A tryptophan on one helix of the target, bacterial inosine-5'-monophosphate dehydrogenase, sat amid a patch of leucines with arginine-bearing loops nearby. A 72-residue minibinder was modelled against this site. The structures and outcomes that follow were computed rather than measured, so they are plausible but untested predictions.

Target sequence: MAQEAVHSGRYGNNSPQTQERFMPPGSQPSDQHPSVLSDARQDEPAPTVQAIMSRRLVTVAMDDSLARARELFNEFHFHHLLVVEGRELVGIISDRDLLKAVSPYVGTMSETDRDRATLQKRVHQIMSRTLVTVTLHTSVMAASQLLLENRVSCLPVLTTAGHLEGIVTWRDLLREYLRYQAAA

Starting binder: MKNVRKIYFRLGGYNFELELDEDKITEEDVREFREFLEFIKESGKLSLKIDTILIKLYAIDQGIPLEIKVSR

Folding the sequences together gives this model.
Amino acid sequence: MAQEAVHSGRYGNNSPQTQERFMPPGSQPSDQHPSVLSDARQDEPAPTVQAIMSRRLVTVAMDDSLARARELFNEFHFHHLLVVEGRELVGIISDRDLLKAVSPYVGTMSETDRDRATLQKRVHQIMSRTLVTVTLHTSVMAASQLLLENRVSCLPVLTTAGHLEGIVTWRDLLREYLRYQAAA
Amino acid sequence: MKNVRKIYFRLGGYNFELELDEDKITEEDVREFREFLEFIKESGKLSLKIDTILIKLYAIDQGIPLEIKVSR
């Protein structure tokens, strides 16, 4: 199923909150999870991705068609989809990758059978296998540095066994930094 | 980057000059970037480090090539 997306043009609105942009005239969850961040901190370590990640994942399988991936991008307004086999993360694709792979004539008056066939390509044929991931215990600051260093805007979160557990986006980090500042 | 659009703003006591690749952005991209900067400014004071991280992450998220210069 899909997860957080980044980097693409602006689909603009209608977001599930987890990937929704930074200009939430509304829609930000309250920081009522202070126990995750502010309250439990007398002697506790810095916040970790486990505390802020989204556990609701929408993913695809390697053998799903690009038509299926497109449906998910449209339905959830994600910019990236995580590709899994069982609980193992095996790839990631972006809506930009999809746009490059699908004929621009699909859905137009000029559409041919060959254009439509581009939707029958499989996710594994276009997905990226170069993954930047974190563990549950990765600090928020370390996650931020990884986003910057690798120029990505979301990080899958894996257990030590390598199972996909959640996702952290740059918007999750933004929310966390703003909550921390307000509590200080 | 040959054609540069510059955005100047003051945040947290620092002067920021953002240099965007004019060939890879639209006027809407610039308008939205300015709105994000206002959002960060209105949300309270963050450190220079955090502000810079967030501005860079915004640009990465939007696919905008960016260079930043900061001065006091």

At the start, the binder's Phe36, Leu57, Tyr58 and Asp61 surrounded that tryptophan, Trp170. The binder's second helix supplied most of the interface, with help from its first. Each candidate was made from the running best and compared with it.

Bearing Gln62→Asn, the binder was predicted to bind less strongly. On the second helix, Gln62 had grazed the target's Arg171, whereas the shorter amide grazed Arg10 in a shifted pose. The binder's Asp61 gained a hydrogen bond to the target's Ser153, so the contacts did not readily explain the loss.

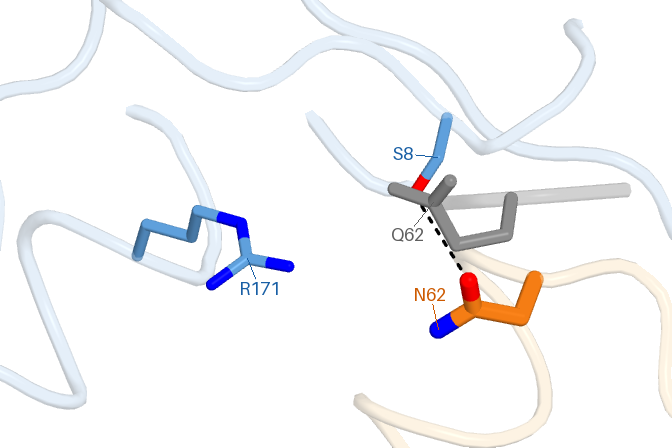
Gln62→Asn near target Ser8 and Arg171, with the old side chain gray, the new one orange and target residues blue. Here and below, any dashes link polar atoms that lie close in one sampled model; the text follows the consensus of the predictions, so the two can differ.

Modelled binding after Tyr58→Leu was far worse than that of the running best. The tyrosine, on the second helix, had rested against the target's Trp170, and with leucine no reliable pose emerged. Hydrophobicity alone apparently could not replace a broad aromatic ring.

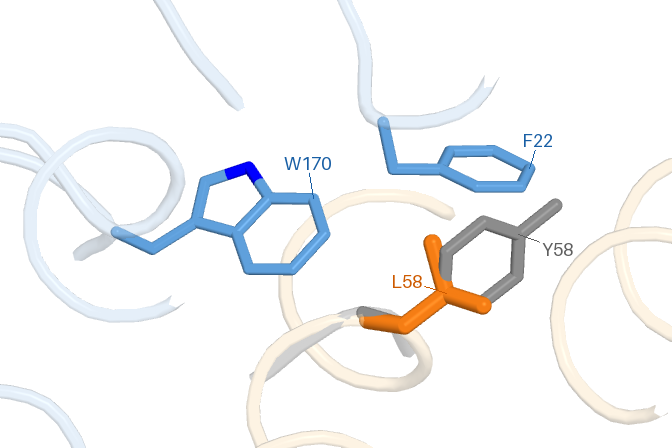
Tyr58→Leu laid onto the earlier pose, with target Phe22 and Trp170.

Given Ile60→Met, the binder was expected to bind worse. The second helix's Ile60 had fitted against the target's Leu148, Arg151 and Val152, while methionine met Leu147 and Trp170 in a different pose. The compact, branched side chain probably suited the original niche better than a long, flexible one.

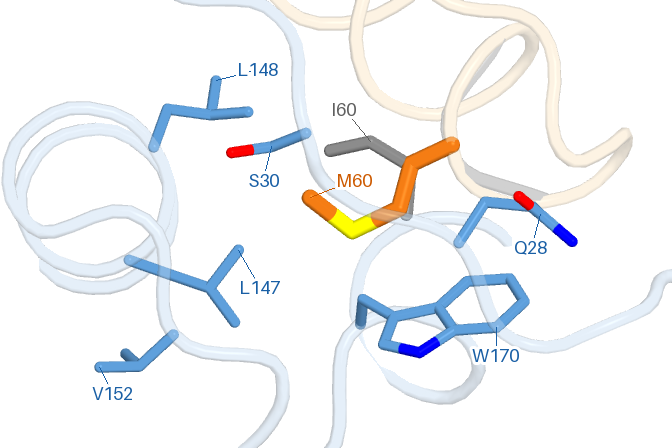
Ile60→Met with the old binder laid onto the new pose, near target Leu147, Leu148, Val152 and Trp170.

When introduced into the binder, Glu67→Arg greatly improved predicted binding, and this candidate became the running best. Neither residue held a steady target contact from this spot on the third strand. Elsewhere, the binder's Phe39 gained packing against the target's Leu174, and its Asp61 against Ser153. The charge reversal may have acted indirectly, through the fold or longer-range electrostatics.

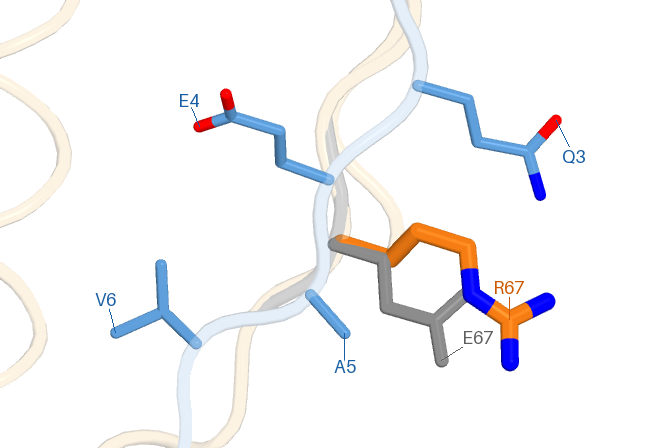
Glu67→Arg with the old binder laid onto the new pose, near target Gln3, Glu4, Ala5 and Val6.

The swap Lys41→Glu was classed as reducing predicted affinity. This first-helix position had no lasting contact with the target before or after, but the pose shifted and the binder's Leu46 lost the target's Leu178. Here too, a charge reversal seemed to act from a distance.

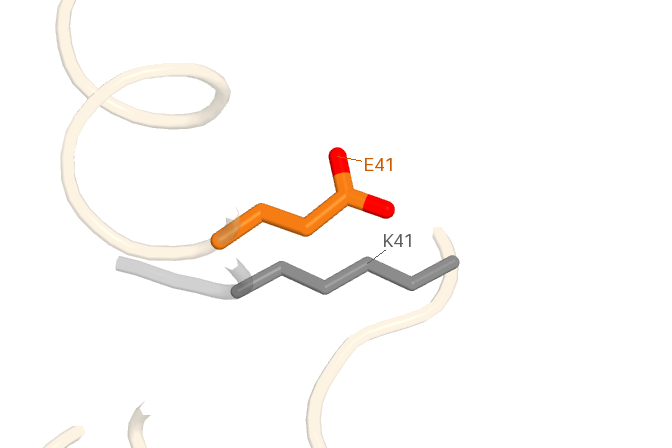
Lys41→Glu, with no target residue close enough to draw.

Evaluating Phe9→Lys suggested far poorer binding. Neither side chain engaged the target from the first strand, yet the pose moved and both contacts that had arrived with Arg67 disappeared. A charge in place of an aromatic ring plausibly disturbed the binder's own core.

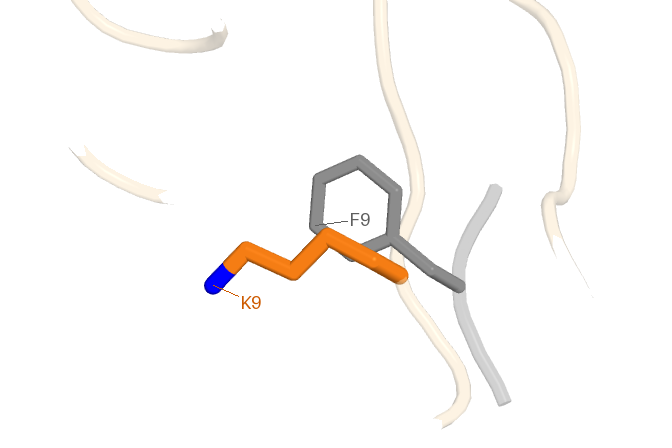
Phe9→Lys, with no target residue within drawing range.

With Gly44→His, the binder was predicted to bind much less strongly. Gly44 lay in the loop between the helices without a steady target partner, and the histidine candidate could not be placed with confidence. Glycine allows backbone angles that other residues resist, which this turn may have needed.

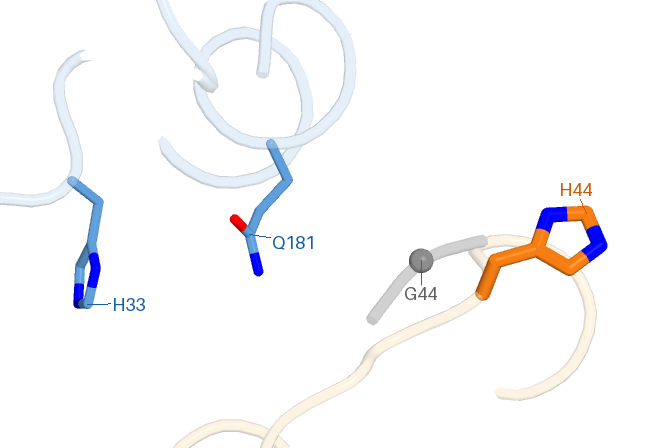
Gly44→His near target His33 and Gln181.

Computed binding after Leu66→Val was on par with that of the running best, so leucine stayed. The pose shifted, but neither residue made steady contact with the target. This third-strand position seemed to tolerate a smaller hydrophobic side chain.

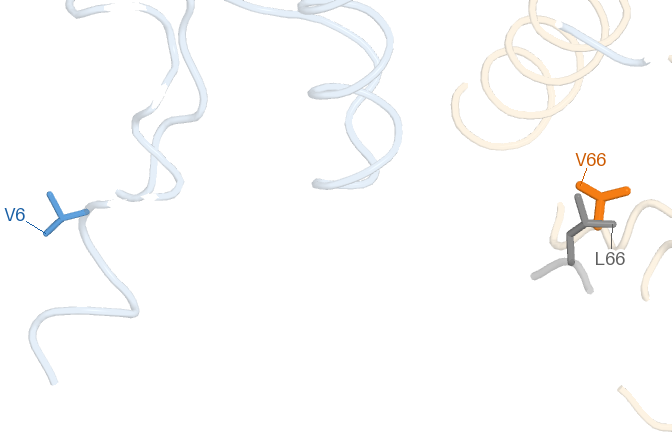
Leu66→Val near target Val6.

Given Leu66→Ser, the binder was expected to bind far worse. Although the leucine had no regular target partner, serine left the binder without a dependable pose. Set beside valine, this suggested that the position needed a nonpolar group to support the fold.

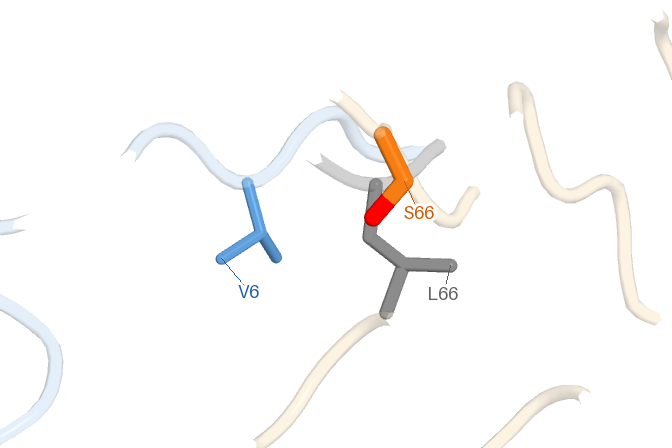
Leu66→Ser laid onto the earlier pose, near target Val6.

Introducing Asp51→Tyr improved modelled binding, and the swap joined Arg67 in the running best. Although on the second helix, neither residue touched the target consistently. The target's Leu174 exchanged partners, from the binder's Phe39 to its Phe36. Tyrosine may have adjusted how the helices sat, but the contacts left the cause open.

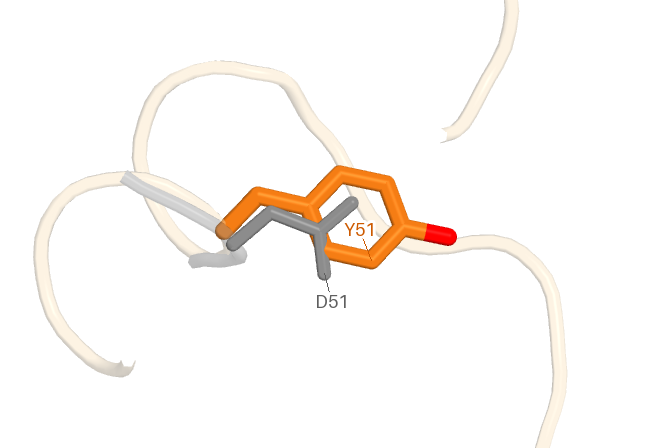
Asp51→Tyr, with no target residue near enough to show.

Phe36→Leu fell among the swaps predicted to reduce affinity. From the first helix, phenylalanine had spanned the target's Phe22, Trp170 and Leu174, and leucine no longer reached Leu174. The pose shifted, and the binder's Leu57 also lost Trp170. The larger ring probably filled this hydrophobic hollow better.

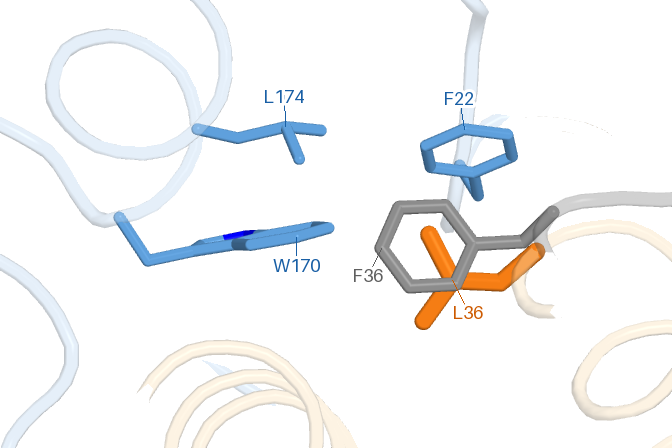
Phe36→Leu with target Phe22, Trp170 and Leu174.

Modelling Gln62→Phe pointed to far poorer binding. In the running best, glutamine brushed the target's Arg10 and Glu20, whereas phenylalanine skimmed Trp170 and Arg171. As the pose moved, the binder's Asp61 gained a salt bridge to Arg171, but its Phe36 lost Leu174. Since asparagine had also fared worse, both the length and the polarity of glutamine may have mattered.

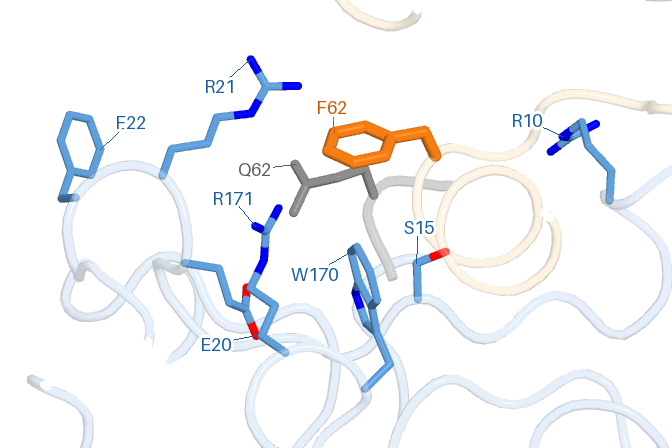
Gln62→Phe among target residues including Arg10, Glu20, Trp170 and Arg171.

Bearing Glu32→Asn, the binder had about the same predicted strength, and the swap was not kept. The first helix's salt bridge from Glu32 to the target's Arg21 became a hydrogen bond. In the shifted pose, the binder's Glu35 and Asp61 formed salt bridges to the target's Arg21 and Arg171, respectively, and its Phe39 met Met23, perhaps compensating.

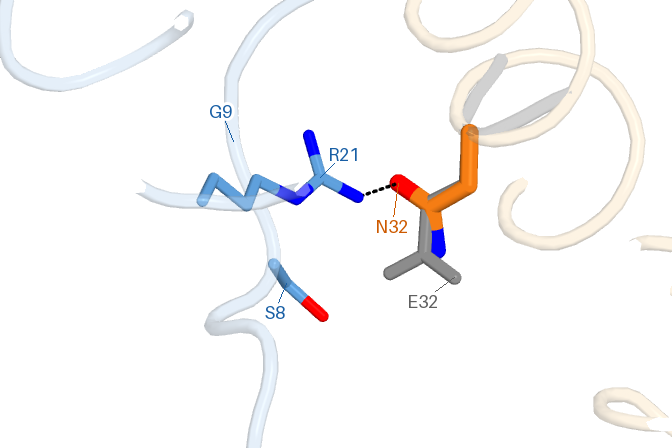
Glu32→Asn with the old binder laid onto the new pose, near target Ser8, Gly9 and Arg21.

Predicted binding after Leu57→Trp fell far below that of the running best. Leucine had nestled from the second helix among the target's Leu147, Leu148 and Trp170, and tryptophan yielded no trustworthy pose. Its double ring was probably too bulky for that space.

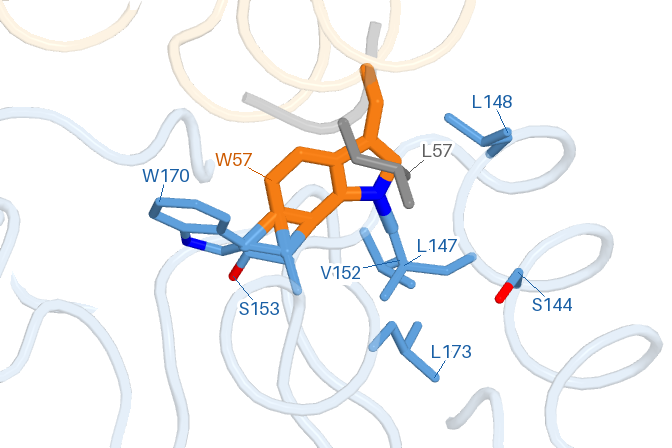
Leu57→Trp among target residues including Leu147, Leu148, Trp170 and Leu173.

Given Phe39→Tyr, the binder was expected to bind much as before, and phenylalanine was retained. This first-helix ring had leaned on the target's Leu178, and tyrosine kept that contact while adding Phe22, Pro24 and Pro25. Touching more residues did not by itself make a better candidate.

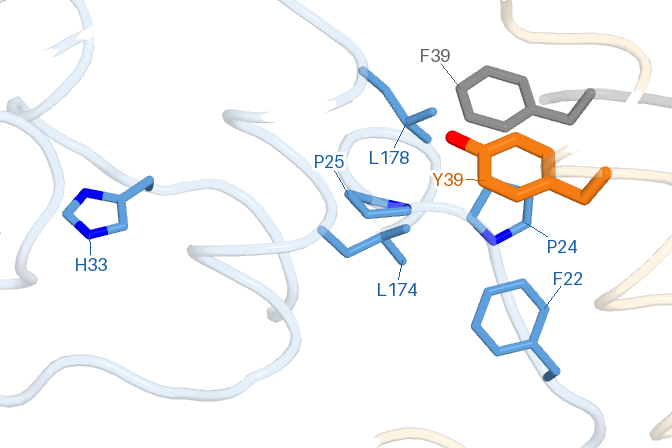
Phe39→Tyr near target residues including Phe22, Pro24, Pro25 and Leu178.

When introduced, Tyr58→Glu severely impaired computed binding. The ring that had lain against the target's Trp170 was gone, and no convincing pose remained. With both a nonpolar and a charged replacement faring badly, aromatic packing was the likely requirement.

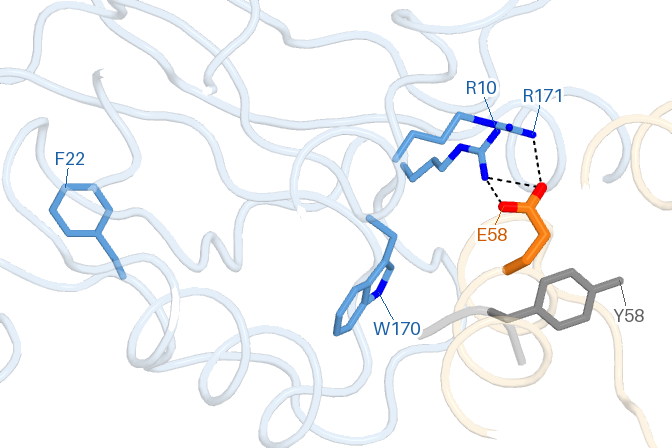
Tyr58→Glu near target Arg10, Phe22, Trp170 and Arg171.

Glu32→Ala was classed as roughly neutral for predicted affinity, leaving the running best unchanged. Alanine gave up the salt bridge to the target's Arg21, while the binder's Phe39 and Ser71 picked up the target's Pro24 and Met1, respectively. Together with the asparagine result, this suggested that the bridge was dispensable.

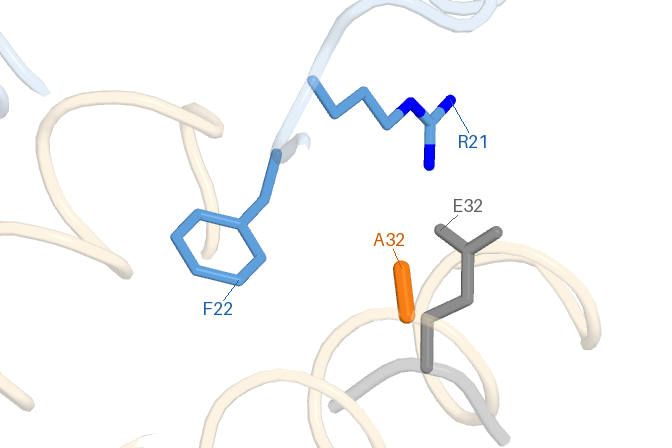
Glu32→Ala near target Arg21 and Phe22.

The best design overall carried Glu67→Arg + Asp51→Tyr. It had a confidently modelled interface and was predicted to bind far better than the starting binder.

Final binder: MKNVRKIYFRLGGYNFELELDEDKITEEDVREFREFLEFIKESGKLSLKIYTILIKLYAIDQGIPLRIKVSR

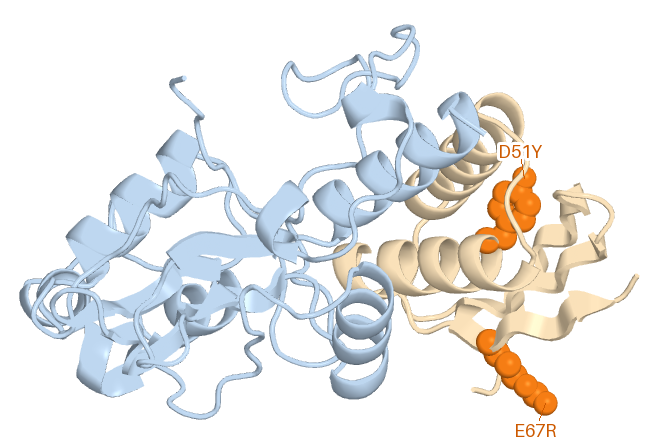
The final complex, with the target pale blue, the binder pale orange and the changed side chains, Tyr51 and Arg67, as orange spheres.

The predictions favored a close hydrophobic fit around the target's Trp170 and neighboring leucines: aromatic rings at binder positions 36 and 58, leucine rather than a bulky ring at 57, and branched isoleucine at 60. The binder's Asp61 hydrogen-bonded to Trp170, and both Ile60 and Asp61 made backbone hydrogen bonds with the target's Arg10. The binder's Ile50, Ile53 and Leu54 extended the nonpolar face toward the target's Met141 and Tyr177, although they, like Asp61, were never varied. Binder positions 32 and 39 tolerated the swaps tried, while 62 did best as glutamine.

Away from the interface, the predictions favored a binder with Arg67 and Tyr51 that kept Lys41, the loop's Gly44 and hydrophobic residues at 9 and 66. They disfavored removing the rings beside the target's tryptophan, crowding the space next to it, and putting polar side chains where the binder's fold probably needed nonpolar ones.